The target is a YciI-like protein from Alteromonadales.

Target sequence: MLVQFNCIDHPSSMQNIRLEHLGAHLAWVEENMANICVAGPLKDNGEIVGSLYVLATEGIDEAKAILFSDPYYLANIWQTVTIHEFNAYAGNWVGGKNWPT

Starting antibody Fv, numbered sequentially along each chain: VH: EVQLVQSGAEVKKPGSSVKVSCKASGGTHNLLLASWVRQAPGQGLEWMGAILLIWDKINYAQKFQGRVTITADESTSTAYMELSSLRSEDTAVYYCARNHGYSLGLYYWGQGTLVTVSS VL: NFMLTQPHSVSESPGKTVTISCTRSSGSIKRNYLQWYQQRPGSAPTTVIYEGDKRPSGVPDRFSGSIDSSSNSASLTISGLKTEDEADYYCQSLDSSAFADVFGGGTKLTVL

Predicted complex (target, then binder):
């Protein structure tokens, strides 16, 4: 299954804390690459304001265990983490039309 | 391994500018940052500034703010440092340094570029 | 916005052991940010220790690094000193709050 995580940074700038943990975070990304369909920072007016993840796992609890081991999560960068199951029905990253027929 | 090759030595007059290049080769896909460090004759290492390539963020040491410009060209794996309004005290060897893997520490060093500022 | 303080010079005989200290003035010293460089006369710096205690490939195992949290310091230890170890040694740490690289003043090692 696919699980999306919409992670929104605390209102104060988290850029210094993101920098402090950047190396560990990138190592975590590489270690978990097989479960990551897409991941990256969300920006508003050139500033990083959050992170978006889509993970592929057998269930939502496995996806949570992976994300909650992210050095960025452990550093308390995010004010909110919204989690939903996702169906990749369309997109050029997922082969075009991928909806049920 | 990564190798950093810098541009050749330069002799400059006071008030002019210098631009030093630093080309990376040999496995450059994990290079997150490029940093510039200088060393005046008989002195220690002095940090000038850096570019964090993954965020396209540039930071300068306060001493050089307004005189230094750091840029990078990812298509050629080359970083640049330009220092303007040169004075005799800017005579130094200028080094580029870059990270290894996902560490932000300075690990690989260029051979250095001697810049001599004299009238 | 911290300083790294090193002794100005150290000396020791061939075959002996020397330790070079690096003390951080404020905030806790962090192993992950701490490097040691060797600079021979007329040459560029080379990394001899990274991340506090790790050696690059090709650096002899007689070079070692350690962190002492209680004194807020790092140490570079060179055992079995050789005449080719005569060089300047610098510690360096990232200041993550400022995104800046902080260097120690350097230590001249003389092998007598």
């Amino acid at each position: 299954m696919l699980v999306q995580f919409n992670c929104i940074d605390h209102p104060s700038s988290m850029q210094n804390i993101r920098l402090e943990h950047l190396g560990a975070h990138l190592a975590w990304v590489e270690e978990n690459m097989a479960n990551i369909c897409v991941a990256g920072p969300l920006k508003d007016n050139g500033e990083i304001v959050g992170s978006l993840y889509v993970l592929a796992t057998e269930g939502i609890d496995e996806a949570k265990a992976i994300l909650f081991s992210d050095p960025y999560y452990l550093a308390n960068i995010w004010q909110t983490v919204t989690i939903h199951e996702f169906n990749a029905y369309a997109g050029n990253w997922v082969g075009g039309k991928n909806w049920p027929t | 391994e990564v190798q950093l090759v810098q541009s050749g030595a330069e002799v400059k007059k006071p008030g002019s500018s210098v631009k030093v290049s630093c080309k990376a080769s040999g496995g450059t896909h994990n290079l997150l940052l490029a940093s510039w460090v200088r060393q005046a004759p008989g002195q220690g290492l002095e940090w000038m500034g850096a570019i964090l390539l993954i965020w396209d963020k540039i930071n300068y040491a306060q001493k050089f703010q307004g005189r230094v410009t750091i840029t990078a060209d990812e298509s050629t794996s080359t970083a640049y440092m330009e220092l303007s309004s040169l004075r005799s005290e800017d005579t130094a060897v200028y080094y580029c340094a870059r990270n290894h893997g996902y560490s932000l520490g300075l690990y690989y060093w260029g051979q250095g570029t001697l810049v001599t500022v004299s009238s | 916005n911290f300083m790294l303080t090193q002794p100005h010079s150290v000396s020791e005989s061939p075959g002996k052991t020397v330790t070079i200290s690096c003390t951080r003035s404020s905030g806790s010293i962090k192993r992950n940010y701490l490097q040691w460089y060797q600079q021979r006369p007329g040459s560029a710096p080379t990394t001899v220790i990274y991340e506090g205690d790790k050696r690059p490939s090709g650096v002899p195992d007689r070079f070692s690094g350690s962190i002492d949290s209680s004194s807020n310091s790092a140490s570079l230890t060179i055992s079995g000193l050789k005449t080719e170890d005569e060089a300047d040694y610098y510690c360096q740490s990232l200041d993550s709050s400022a995104f800046a690289d902080v260097f120690g003043g350097g230590t001249k090692l003389t092998v007598l």

All structures and binding effects here are predictions from modelled interfaces, not measurements.

## Round 1

Problem: Is the VH L52->I variant a stronger or weaker binder than the starting sequence?

Solution: Weaker, by prediction. VH L52 rests against target L22, whereas the isoleucine variant cannot be placed reliably. Branching closer to the backbone may spoil the fit. The start remains the parent sequence, the best so far, on which the next round builds.

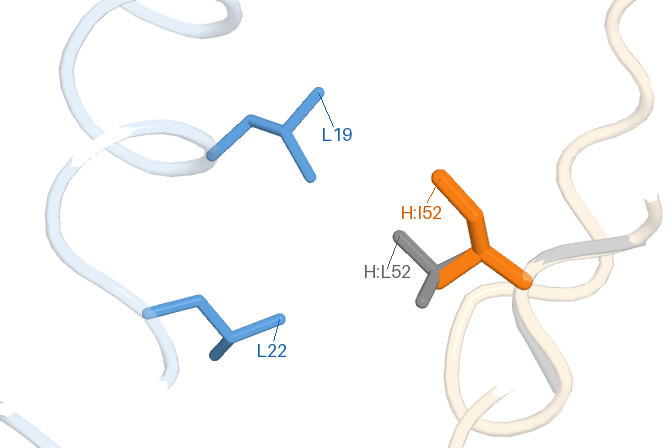
VH L52->I overlaid on the parent pose near target L19 and L22, with the old side chain gray, the new orange and target residues blue. The close-ups each come from a single predicted structure, whose polar contacts are dashed; the description keeps to bonds found in a majority of the models.

## Round 2

Problem: Do VH W55->I, K57->S and Y102->L together reduce affinity for the target?

Solution: Yes, predicted affinity falls sharply. In the parent sequence, VH W55 lies against target Q15, R18, L19, L22 and I48, and VH K57 grazes Q15. VH Y102 covers target G23, L26, A27 and E30, hydrogen-bonding to E30. The variant has no dependable binding geometry. Losing two broad aromatic surfaces is a plausible cause, though the substitutions cannot be judged separately. None is kept.

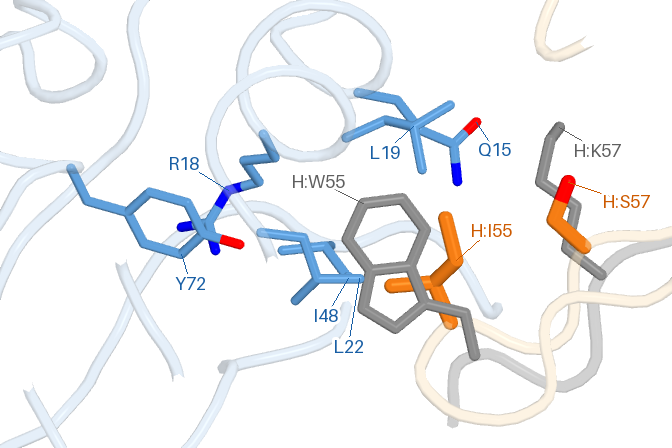
VH W55->I and K57->S overlaid on the parent pose near target Q15, R18, L19, L22 and I48.

## Round 3

Problem: Suppose VH W55->L, VH L104->W and VL Y33->F are present. Does the antibody become a poorer binder?

Solution: Yes, a far poorer one in the model, so all are dropped. The substitutions shrink VH W55, enlarge VH L104 where it meets target L19, and remove the VL Y33 hydroxyl that bonds to the backbone of target E20. The new contacts are uncertain, and no single change can be blamed.

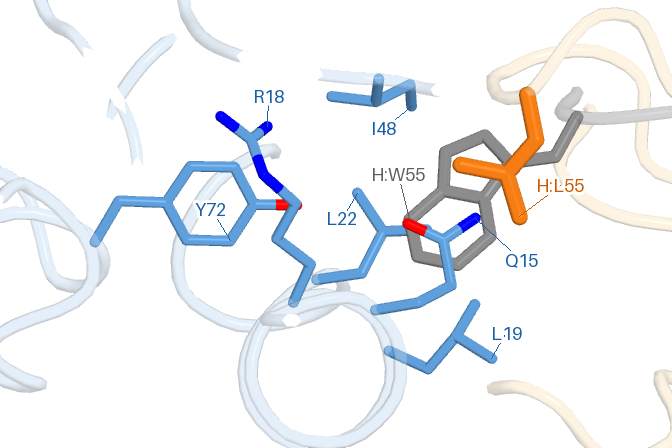
VH W55->L beside target Q15, R18, L19, L22 and I48.

## Round 4

Problem: Does a variant with VH W55->I, VH Y102->K and VL Y33->H bind more tightly than the parent sequence?

Solution: No, predicted binding is much weaker, and the parent sequence stands. No reliable complex emerges. As in round 2, VH W55 and Y102 disappear together, and isoleucine and lysine probably cannot reproduce their flat packing surfaces.

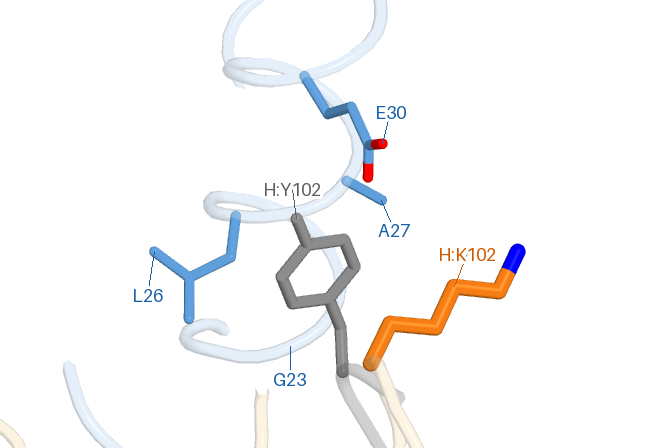
VH Y102->K overlaid on the parent pose near target G23, L26, A27 and E30.

## Round 5

Problem: How does VL S96->T alter recognition of the target?

Solution: Predicted recognition improves. Serine only brushes target N16, L19 and E20, while threonine packs against L19 and E20, its extra methyl group probably filling a small gap. VL Y33 also gains a hydrogen bond to the backbone of target G23. VL T96 joins the parent sequence.

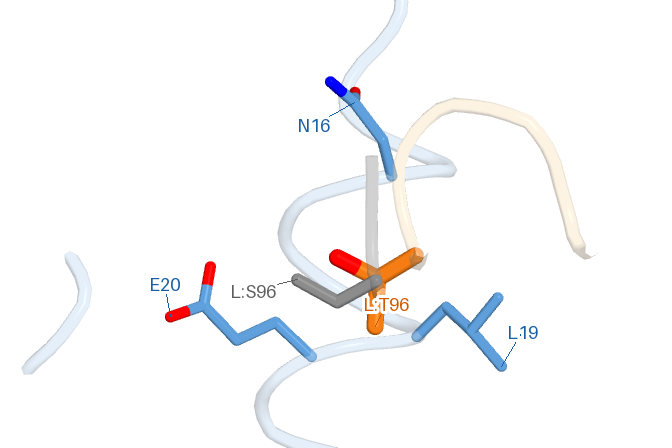
VL S96->T beside target N16, L19 and E20.

## Round 6

Problem: Is there any binding penalty from VH K57->L?

Solution: None; the model predicts a bonus. Lysine hardly reaches target Q15, but leucine settles against it. A compact nonpolar side chain may cover the glutamine's methylene groups better than a flexible, charged one. VH L57 is carried forward.

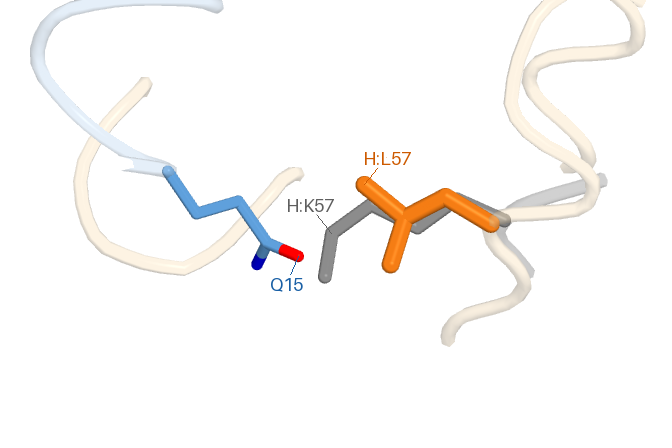
VH K57->L beside target Q15.

## Round 7

Problem: Is the VL T96->E variant a stronger or weaker binder than the parent sequence?

Solution: It is predicted to be weaker. Threonine's packing against target L19 and E20 gives way to glancing contact with N16 and L19. VL Y33 also loses a hydrogen bond to the target L19 backbone and its packing against E20. Repulsion between the new glutamate and target E20 may contribute. Threonine stays.

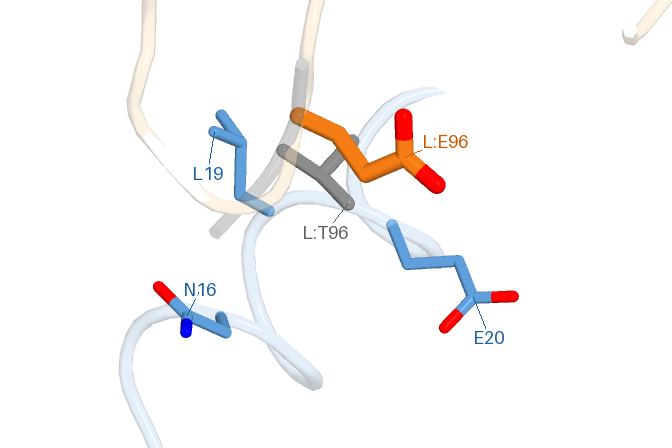
VL T96->E beside target N16, L19 and E20.

## Round 8

Problem: Do VL K30->Y, S97->N and F99->Y together reduce affinity?

Solution: Yes, computed affinity drops steeply, and the set is discarded. The salt bridge from VL K30 to target E20 disappears, and VH L32 leaves target L26. In exchange, VL N97 hydrogen-bonds to target N16, VL Y99 bonds to target Q15 while still covering L19, and VL L94 also meets L19. The lost charge pair may outweigh these gains, but its effect is not isolated.

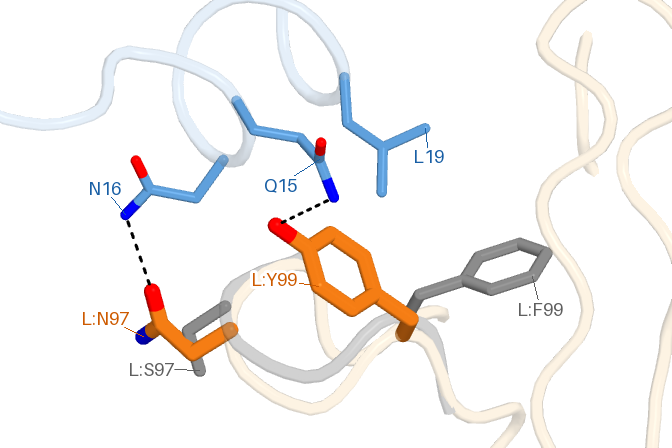
VL F99->Y and S97->N beside target Q15, N16 and L19.

## Round 9

Problem: Suppose VL T96->K is present. Does the antibody become a poorer binder?

Solution: Yes, it is expected to be far poorer. Threonine fits against target L19 and E20, but with lysine the model finds no convincing arrangement. Both charges fare worse than threonine here, which suggests that size and shape matter more than complementing the charge of target E20. Threonine is retained.

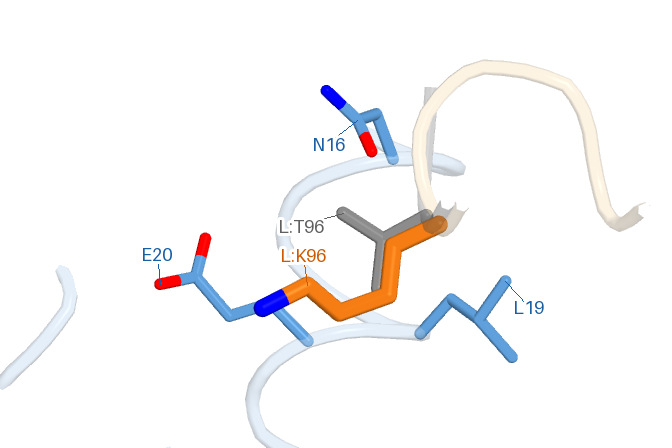
VL T96->K beside target N16, L19 and E20.

## Round 10

Problem: Does a variant with VH L52->A, VH Y102->D and VL Y33->R bind more tightly than the parent sequence?

Solution: No, modelled binding is far weaker, so nothing is carried forward. The variant's placement is unresolved, leaving only inference. Alanine may be too short to reach target L22, and aspartate puts a like charge near target E30. Arginine replaces a ring that lies against target E20 and hydrogen-bonds to the L19 and E20 backbone.

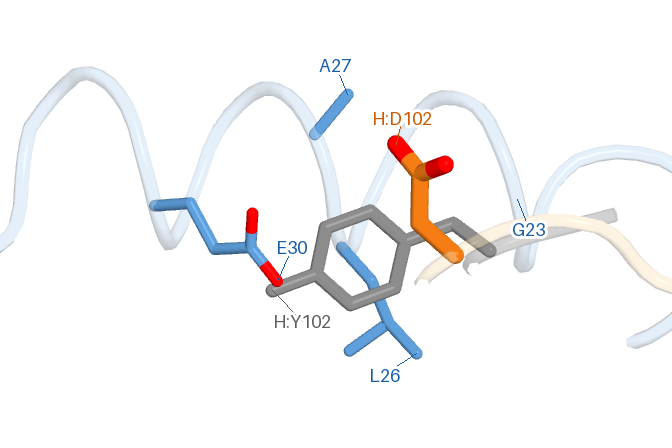
VH Y102->D beside target G23, L26, A27 and E30.

## Round 11

Problem: How does VL Y33->F alone alter recognition of the target?

Solution: Recognition improves in the model. Phenylalanine keeps the packing against target E20 but gives up the backbone hydrogen bonds to L19 and E20. The contacts alone do not explain the gain; perhaps those bonds fail to repay the cost of stripping water from the hydroxyl. VL F33 enters the parent sequence, showing that a losing combination like round 3 can contain a useful substitution.

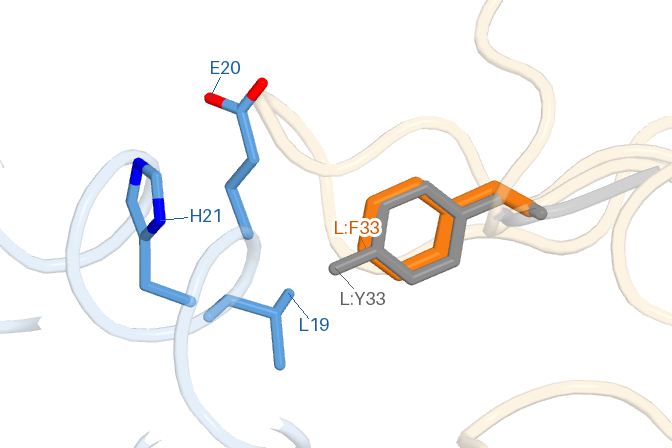
VL Y33->F beside target L19, E20 and H21.

## Round 12

Problem: Is there any binding penalty from VL T96->N?

Solution: Yes, a penalty is predicted. Asparagine gains a hydrogen bond to the backbone of target N16 but loses threonine's packing against L19. Nonpolar contact with that leucine appears to be worth more, and VL T96 remains.

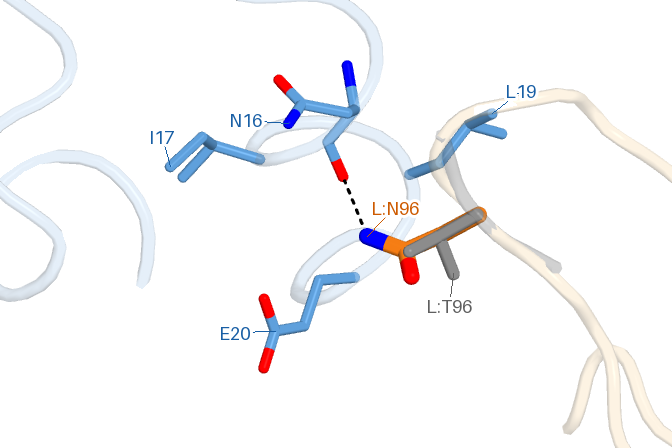
VL T96->N beside target N16, I17, L19 and E20.

## Round 13

Problem: Is a variant with VH L57->T, VH Y102->W and VL T96->S a stronger or weaker binder than the parent sequence?

Solution: Weaker, according to the model, and it is set aside. Tryptophan preserves tyrosine's contacts, including the hydrogen bond to target E30. However, VH T57 only skims target Q15, VL S96 meets target E20 instead of L19, and VH L104 also loses L19. Thinner packing may explain the decline, so tryptophan's own effect stays open.

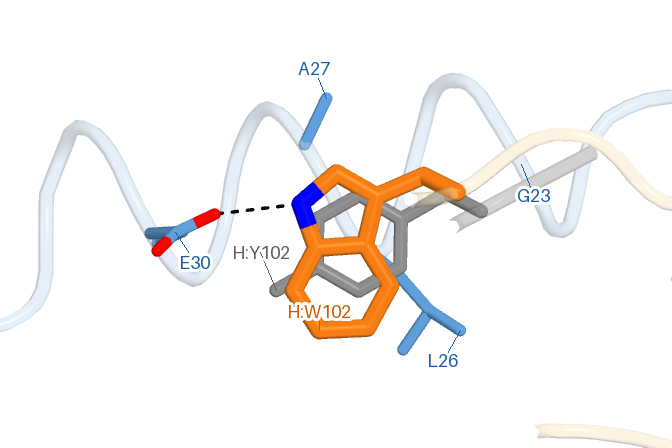
VH Y102->W beside target G23, L26, A27 and E30.

## Round 14

Problem: Do VH Y102->Q, VL F33->T and VL L94->V together reduce affinity?

Solution: Yes, expected affinity decreases greatly, and the parent sequence is unchanged. The variant yields no trustworthy complex. VL L94 has no consistent target contact beforehand, so the likelier cause is losing the rings that cover target E20 and the stretch from G23 to E30.

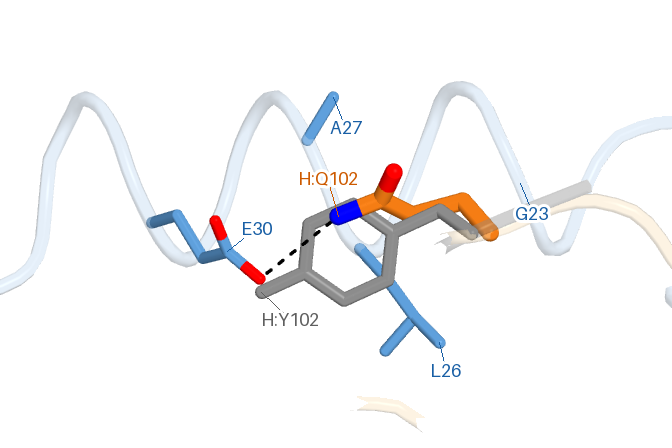
VH Y102->Q beside target G23, L26, A27 and E30.

## Round 15

Problem: Suppose VH I54->M, VH L106->P and VL S97->D are present. Does the antibody become a poorer binder?

Solution: No, it is predicted to be a better one. VH I54 touches target L26, while the longer methionine spans L22 and L26. VL D97 turns serine's faint contact with target N16 into a hydrogen bond. Neither residue at VH 106 steadily touches the target. VH L32 and L104 lose their packing against target L26 and L19, respectively. All three substitutions are kept, though none can be credited individually.

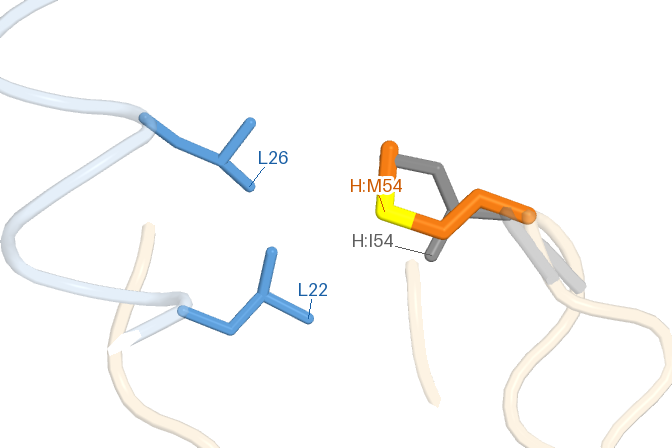
VH I54->M beside target L22 and L26.

## Round 16

Problem: Does the VL F33->Y variant bind more tightly than the parent sequence?

Solution: No, computed binding is weaker. Tyrosine restores the hydrogen bonds to the backbone of target L19 and E20, and either ring rests against E20. This agrees with round 11: the hydroxyl seems to cost more than its bonds return. Phenylalanine stays.

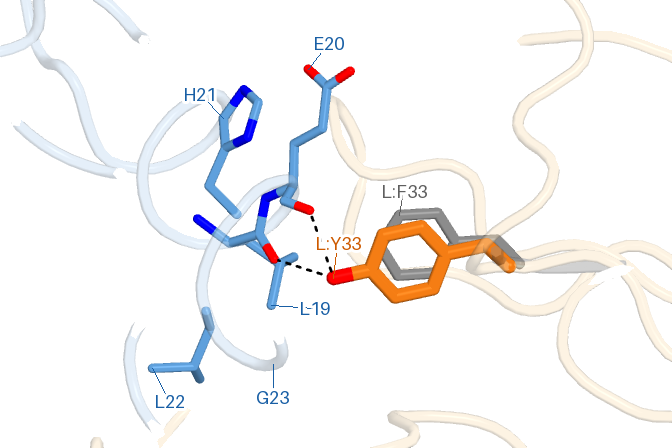
VL F33->Y beside target L19 through G23.

## Round 17

Problem: How does VH W55->F alter recognition of the target?

Solution: Predicted recognition worsens. Phenylalanine still reaches target Q15, R18, L19, L22 and I48, but its smaller ring probably covers them less fully. Elsewhere, VH D56 gains a salt bridge to target K43, while VL K30 loses packing against target E20. Tryptophan is retained.

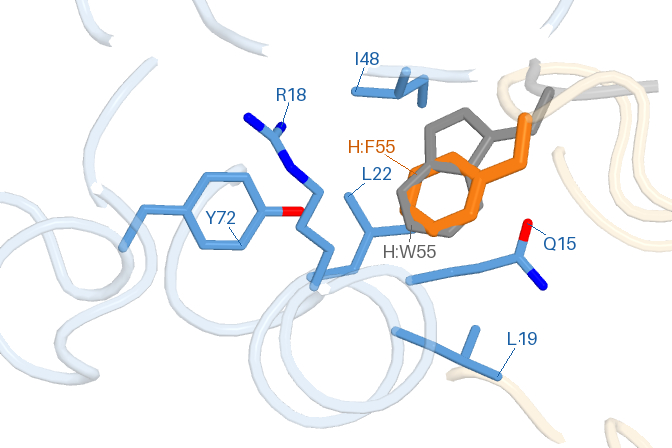
VH W55->F beside target Q15, R18, L19, L22 and I48.

## The final design

The best design is the round 15 variant, with a confidently modelled interface and far better predicted binding than the start. It carries VH I54->M, K57->L and L106->P, with VL Y33->F, S96->T and S97->D.

Final sequence: VH: EVQLVQSGAEVKKPGSSVKVSCKASGGTHNLLLASWVRQAPGQGLEWMGAILLMWDLINYAQKFQGRVTITADESTSTAYMELSSLRSEDTAVYYCARNHGYSLGPYYWGQGTLVTVSS VL: NFMLTQPHSVSESPGKTVTISCTRSSGSIKRNFLQWYQQRPGSAPTTVIYEGDKRPSGVPDRFSGSIDSSSNSASLTISGLKTEDEADYYCQSLDTDAFADVFGGGTKLTVL

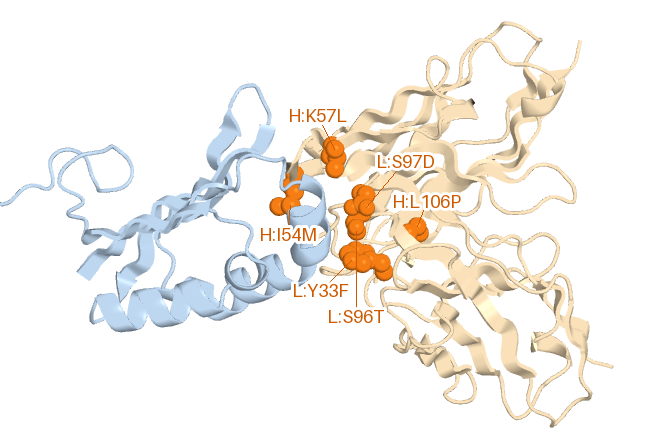
The whole final complex, with the target pale blue, the binder pale orange and side chains that differ from the start as orange spheres.

## What the target wants

The predictions favor close, largely nonpolar packing along the target's helical surface from Q15 to E30. Two aromatic residues make the broadest contacts: VH W55 over target Q15, R18, L19, L22 and I48, and VH Y102 over target G23, L26, A27 and E30. VH L52, M54 and L104 gather around target L22, while VL L94, T96 and F99 surround target L19.

Single substitutions support leucine at VH 52 and 57, tryptophan at VH 55, phenylalanine at VL 33 and the small, branched threonine at VL 96. The favored design also pairs VL K30 with target E20, VL D97 with target N16 and the VH Y102 hydroxyl with target E30, although these polar links are not tested alone.

The predictions argue against shrinking VH W55, placing longer polar or charged residues at VL 96, and combinations that remove the ring at VH 102 or the charge at VL 30. At VL 33 and 96, they favor a snug nonpolar contact over an extra hydrogen bond.